Interviewer: How does a nanobody grip a site where oily side chains lie among lysines and glutamines? The target is a eukaryotic peptidyl-prolyl cis-trans isomerase.

Target: MFGPTATASHVLVKDRARAEALKAEIEADVAGGAPLRAKFARVAEQHSTCPSAKKGGELGAFKPGQMVKEFDAVVFSGEIGAVLGPVDTQFGSHLILVTDREEAKK

Starting nanobody: EVQLVESGGGLVRAGGSLRLSCAASLRLFIDNDKVVGWFRQDPGKEREFVAAIILKVGAASYPDSVKGRFTISKDNARNAVYLQMNNLKPEDTAVYYCAVDEAFRVSPKFYDYWGQGTQVTVSS

Predicted complex (target, then binder):
Amino acid sequence: MFGPTATASHVLVKDRARAEALKAEIEADVAGGAPLRAKFARVAEQHSTCPSAKKGGELGAFKPGQMVKEFDAVVFSGEIGAVLGPVDTQFGSHLILVTDREEAKK
Amino acid sequence: EVQLVESGGGLVRAGGSLRLSCAASLRLFIDNDKVVGWFRQDPGKEREFVAAIILKVGAASYPDSVKGRFTISKDNARNAVYLQMNNLKPEDTAVYYCAVDEAFRVSPKFYDYWGQGTQVTVSS
């Protein structure tokens, strides 16, 4: 049996207040017609402190347990195609975009 | 191409301290957009996440089992990353590895480059 997998991107910033501001910016632009994935990627490129910033925040596919606990919890329960977070970890505050999730096969 | 060398392991009594070093090629520290992780492994088990640092900003993460006892840091002048291990316990006995990743992940399968390891033994 295969466990679940998810594909996600993130924006990592130093504190929650900055993450909240960036989330509001993305949501406002999307409400105005901007494509969510493109806007999220641009914000990641411009603001994220994670090395994934140079790839628009893309983290690729992963299984539960492959990221820090707080991050995993949101990725495997959150709404696909929504800006999730902010999620606080020891690295800072994350905005998360889940682009795909495959359920465990029974 | 990229080479990582761990050092500083050894035998220490419970309650003691050790500082591990991870030395890397000039490309790693010039780039400075990497994550360096420390992992440890008992024979026959999977490598266990111990610490990671985002080199560019110095943000670090630890599992609960070592939080408050272990500290990861970088030294740009010596092109090295350190793991300071305080209040060591027999359960900390393992081979310790440093590794490099291009994201903040804690799973060993995402780390591209690894050192050969250094043994840490904590006697009661």

Designer: It has to cover the nonpolar surface without stranding polar groups. All structures and outcomes here are computed and would need testing by experiment. Numbering is sequential along each chain, and each step alters the incumbent, the best nanobody so far.

Interviewer: What does V57M do in CDR2?

Designer: It ranks far worse. Valine rests against target T49, whereas the variant has no reliable placement. The longer methionine may not fit.

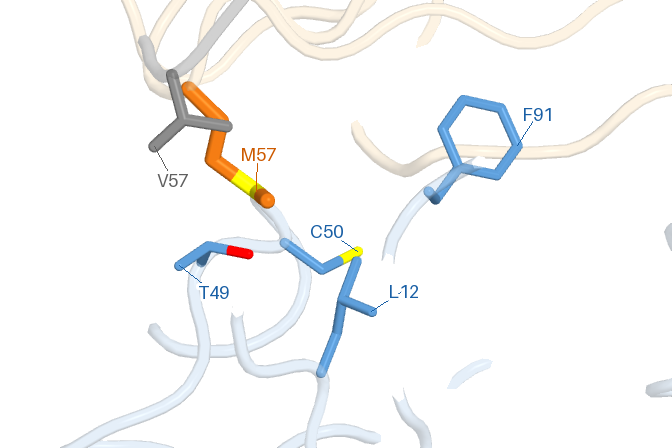
V57M, overlaid on the earlier pose near target T49 and F91, with the old side chain gray, the new one orange and target residues blue. Dashes in these pictures mark polar contacts in a single prediction; the text goes by what most predictions agree on, which may be fewer bonds.

Interviewer: And A59S, in the same loop?

Designer: Predicted affinity decreases sharply. Alanine contacts the ring of target F91, and with serine the binding mode becomes uncertain. A hydroxyl probably suits that oily surface poorly.

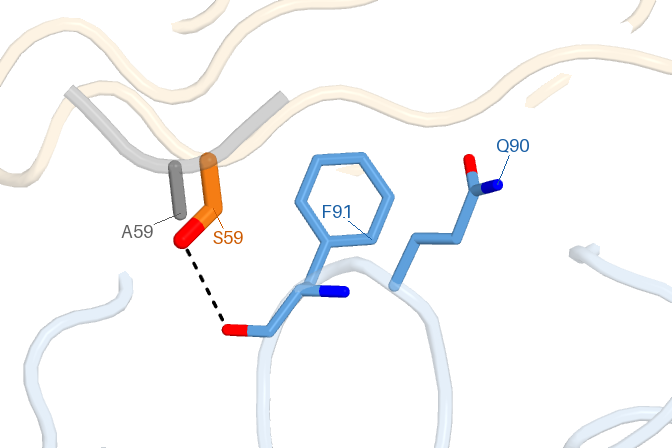
A59S beside target Q90 and F91.

Interviewer: How does V106L fare in CDR3?

Designer: It is a much poorer predicted binder. Valine forms a backbone-to-backbone hydrogen bond with target Q66 and lies against Q66, M67 and V68. Leucine yields no dependable complex, perhaps because it branches farther from the backbone.

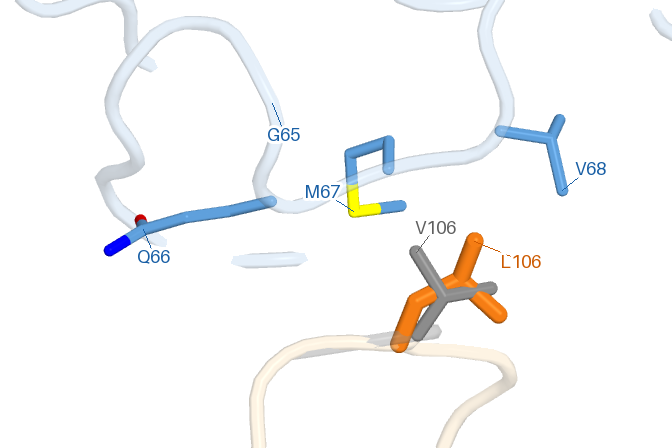
V106L near target Q66, M67 and V68.

Interviewer: What about V106I?

Designer: It ranks better and becomes the incumbent. Isoleucine keeps the backbone bond and the contacts with target M67 and V68, though it lies less closely against Q66. Like valine, it branches at the beta carbon, which may favor an extended backbone while adding nonpolar surface.

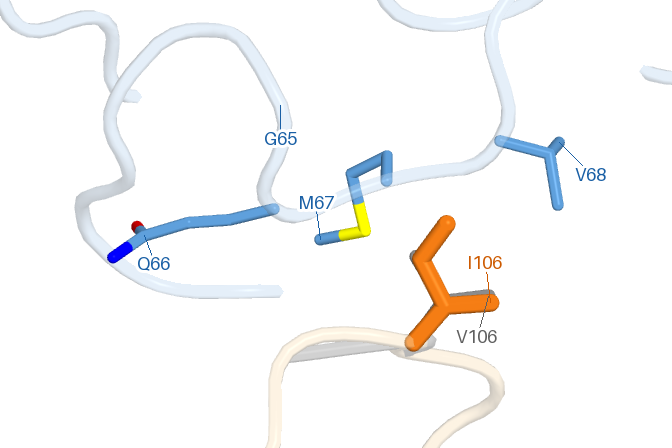
V106I near target Q66, M67 and V68.

Interviewer: Back in CDR2, what follows from A52S?

Designer: It is far inferior by the score. Alanine sits against target F91, but serine only grazes it. The ring again seems to prefer a nonpolar neighbor.

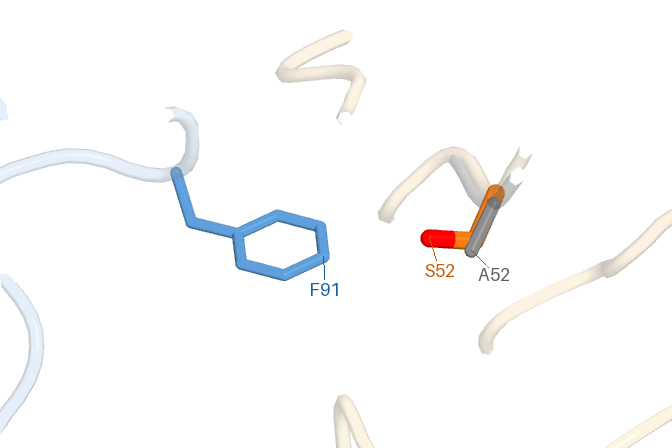
A52S beside target F91.

Interviewer: And A103L in CDR3?

Designer: It underperforms badly in silico. Alanine just brushes target C50 and L59, while leucine presses against S52 and L59. The nanobody's F104 also gains target C50 and loses M67, so the added bulk may displace the loop.

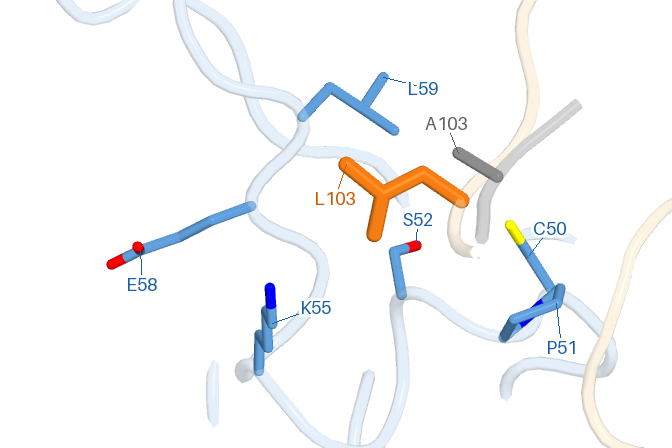
A103L among target C50, S52 and L59.

Interviewer: What happens with D33W in CDR1?

Designer: Predicted affinity decreases greatly. Aspartate forms a salt bridge with target K54, while the tryptophan variant cannot be placed with confidence. A large neutral ring may be hard to accommodate here.

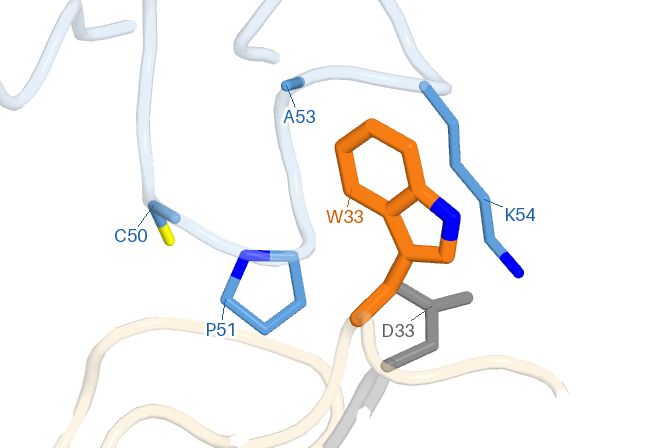
D33W near target P51 and K54.

Interviewer: And I106D?

Designer: That ranks far worse, with no trustworthy pose. Isoleucine's backbone bonds to target Q66 while its side chain covers M67 and V68, an oily patch where a charge would probably be costly.

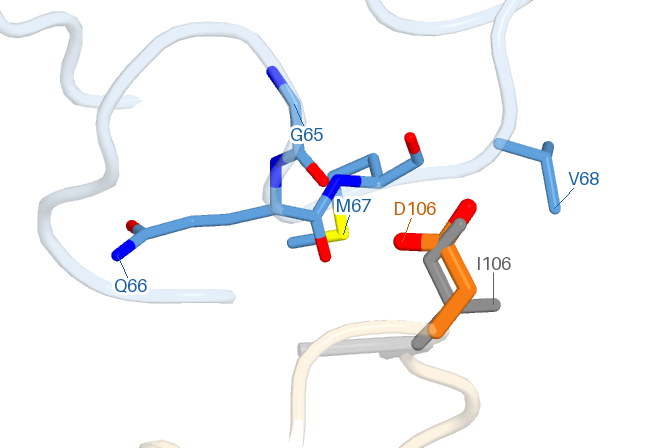
I106D, overlaid on the earlier pose near target Q66, M67 and V68.

Interviewer: What does F104M do in CDR3?

Designer: It ranks about level, so the incumbent stays. Phenylalanine contacts target H10, L59, M67, F71, F91 and H94. Methionine keeps H10, F91 and H94 and adds C50, while the nanobody's I106 gains target Q66. The ring appears dispensable.

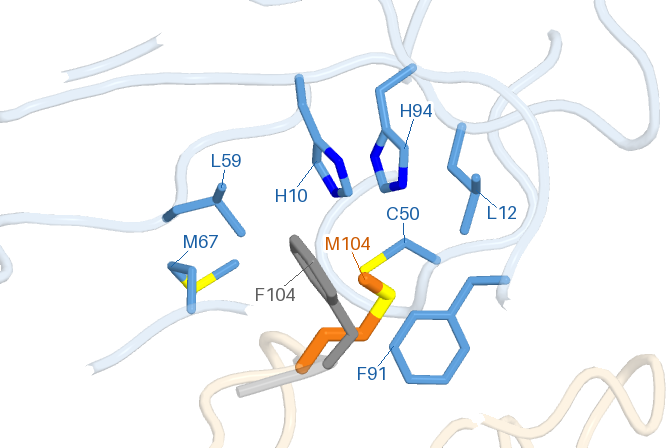
F104M among target H10, C50, F91 and H94.

Interviewer: And F104I?

Designer: It is a far better predicted binder and the new incumbent. Isoleucine retains target H10, M67 and F91 and adds C50, giving up L59, F71 and H94. Elsewhere, the nanobody's E102 gains a salt bridge to target K54, and its I106 reaches Q66. A compact, beta-branched side chain may let the whole loop settle better.

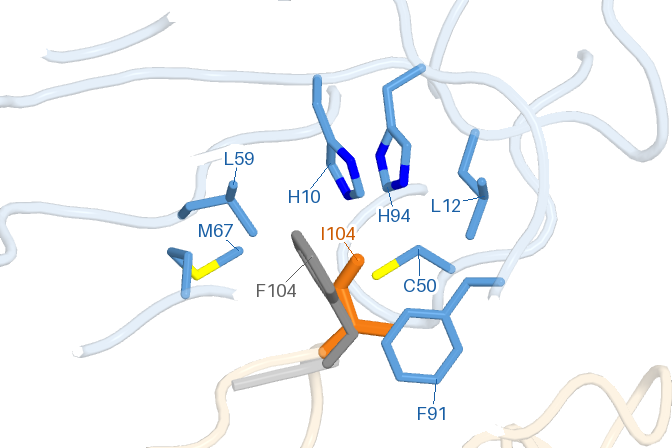
F104I among target H10, C50, M67 and F91.

Interviewer: What about I104V?

Designer: Predicted affinity increases, and this replacement is carried forward. Valine loses target H10 and M67 but holds C50 and F91. Lost contacts don't explain a gain, though fit may matter more here than reach.

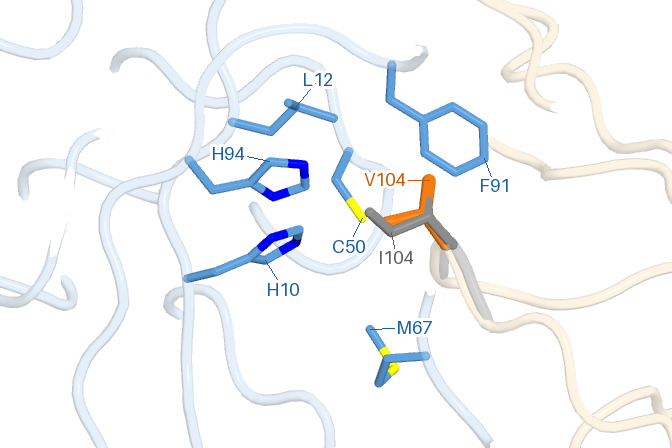
I104V among target H10, C50, M67 and F91.

Interviewer: Farther along CDR3, how does S107D do?

Designer: The ranking hardly moves, and serine stays. Both residues lie against target Q66, and aspartate adds a hydrogen bond to it. The cost of shedding water from the charge may cancel that benefit.

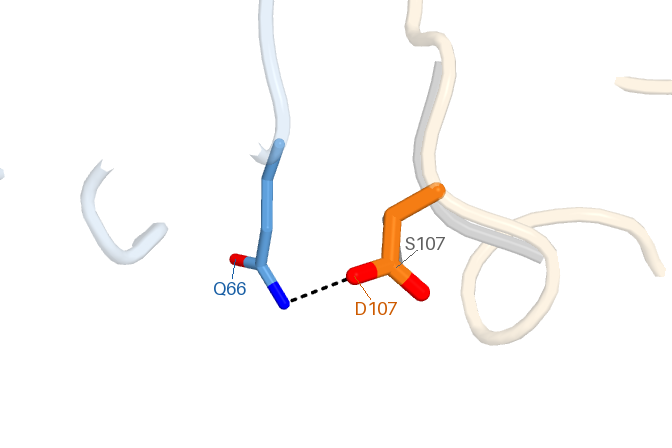
S107D beside target Q66.

Interviewer: And D33V?

Designer: It is inferior by the score. Aspartate now rests on target P51 as well as pairing with K54. Valine loses the salt bridge and only skims P51, leaving a nonpolar group near the lysine.

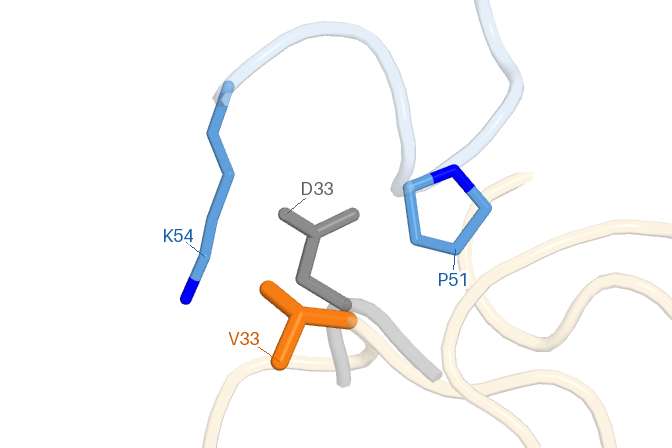
D33V near target P51 and K54.

Interviewer: What of D33E?

Designer: It performs about equally in silico and is not adopted. Yet glutamate also loses the bridge to target K54 and has little contact with P51. I infer that negative charge in this area matters more than that particular bridge.

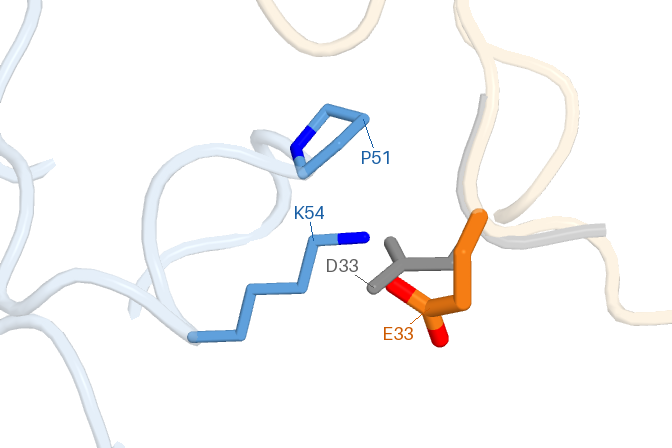
D33E near target P51 and K54.

Interviewer: What does I54F do in CDR2?

Designer: It ranks much worse. Isoleucine leans on target F91, and phenylalanine leaves the complex unresolved. There may be no room for another ring.

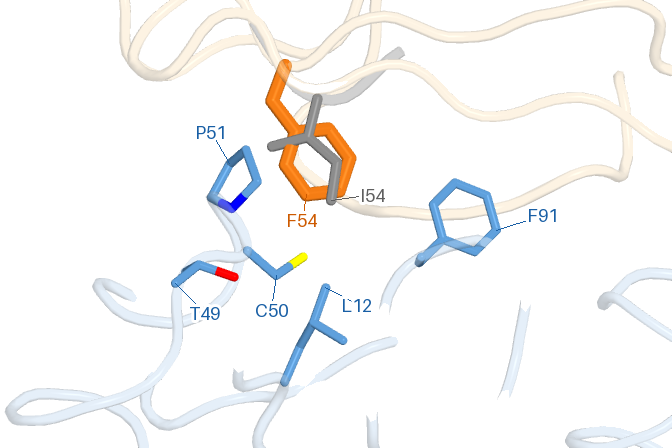
I54F near target T49, P51 and F91.

Interviewer: And A60S, in that loop?

Designer: Predicted affinity is essentially unchanged, so alanine remains. Either residue makes only glancing contact with target Q90 and F91, which probably explains why a hydroxyl is tolerated.

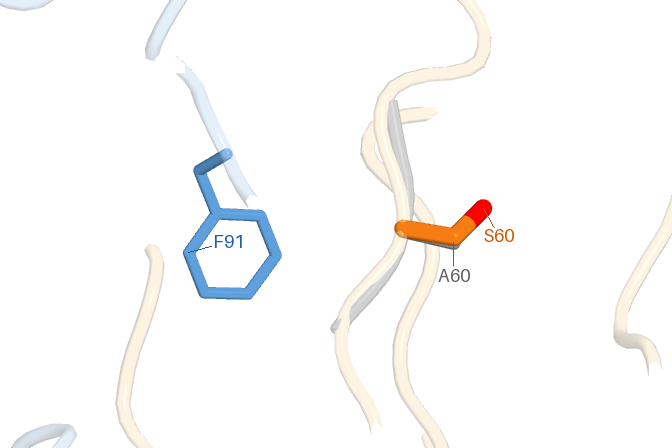
A60S near target F91.

Interviewer: How does E102R fare in CDR3?

Designer: It roughly ties with the incumbent, which stays. Glutamate has a backbone-to-backbone hydrogen bond with target S52 and, in this design, a salt bridge with K55. Arginine loses both and merely brushes P51 and S52. New contacts may compensate: the nanobody's D33 settles against target K54, and its V104 against target L12.

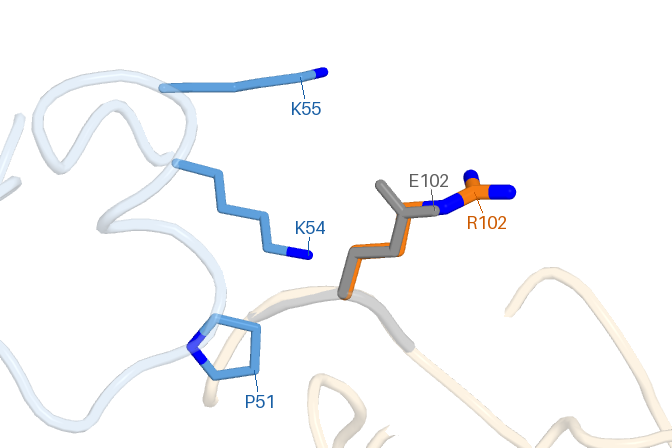
E102R near target P51, K54 and K55.

Interviewer: What about V104T?

Designer: It is a far poorer predicted binder. Valine sits against target C50 and F91, whereas threonine gives no convincing pose. Their shapes are nearly identical, so trading a methyl for a hydroxyl is the likely cause.

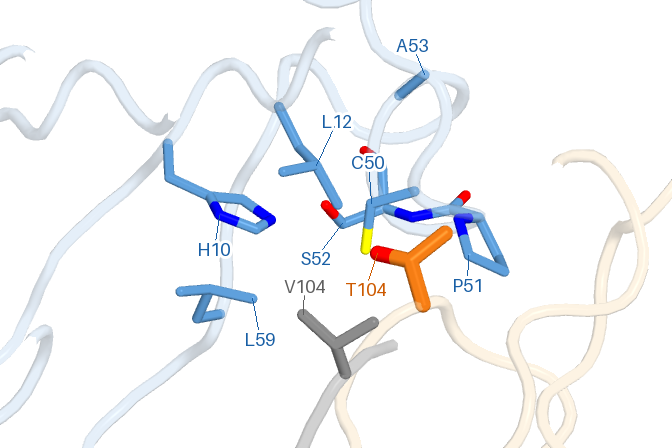
V104T, overlaid on the earlier pose near target H10, L12 and C50.

Interviewer: And S107T?

Designer: It underperforms in silico. Threonine keeps serine's contact with target Q66 and adds a hydrogen bond to its backbone. However, the nanobody's I106 loses its side-chain contact with Q66, and its F110 leaves target F62. The extra methyl may nudge the loop away.

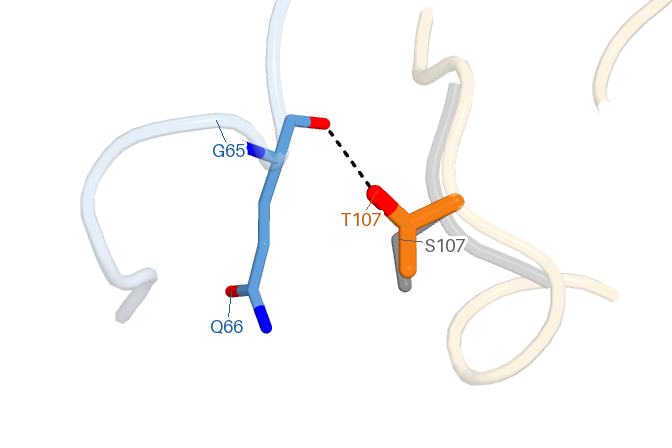
S107T beside target G65 and Q66.

Interviewer: Which design comes out on top?

Designer: The one carrying V106I and F104V, the latter reached by way of isoleucine. It ranks far better than the start, and its interface is predicted with confidence.

Final nanobody: EVQLVESGGGLVRAGGSLRLSCAASLRLFIDNDKVVGWFRQDPGKEREFVAAIILKVGAASYPDSVKGRFTISKDNARNAVYLQMNNLKPEDTAVYYCAVDEAVRISPKFYDYWGQGTQVTVSS

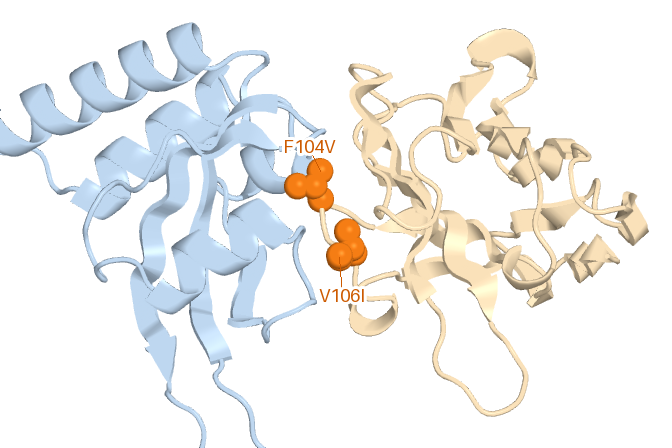
The final complex, with the target pale blue, the nanobody pale orange and the side chains that differ from the start as orange spheres.

Interviewer: So what does this target want from a binder?

Designer: The predictions favor nonpolar, beta-branched side chains at two CDR3 positions: valine at 104, against target C50 and F91, and isoleucine at 106, over M67 and V68 with its backbone bonded to Q66. In CDR2 they favor keeping A52, I54 and A59 around target F91, and V57 against T49.

They also favor an acidic residue at nanobody position 33, near target K54, and small residues at 103 and 107, while 60 and 102 tolerate the replacements tried. They disfavor hydroxyls at 52, 59 and 104, leucine or aspartate at 106, threonine at 107, and bulky replacements at 33, 54, 57 and 103. An added contact or hydrogen bond does not by itself raise predicted affinity.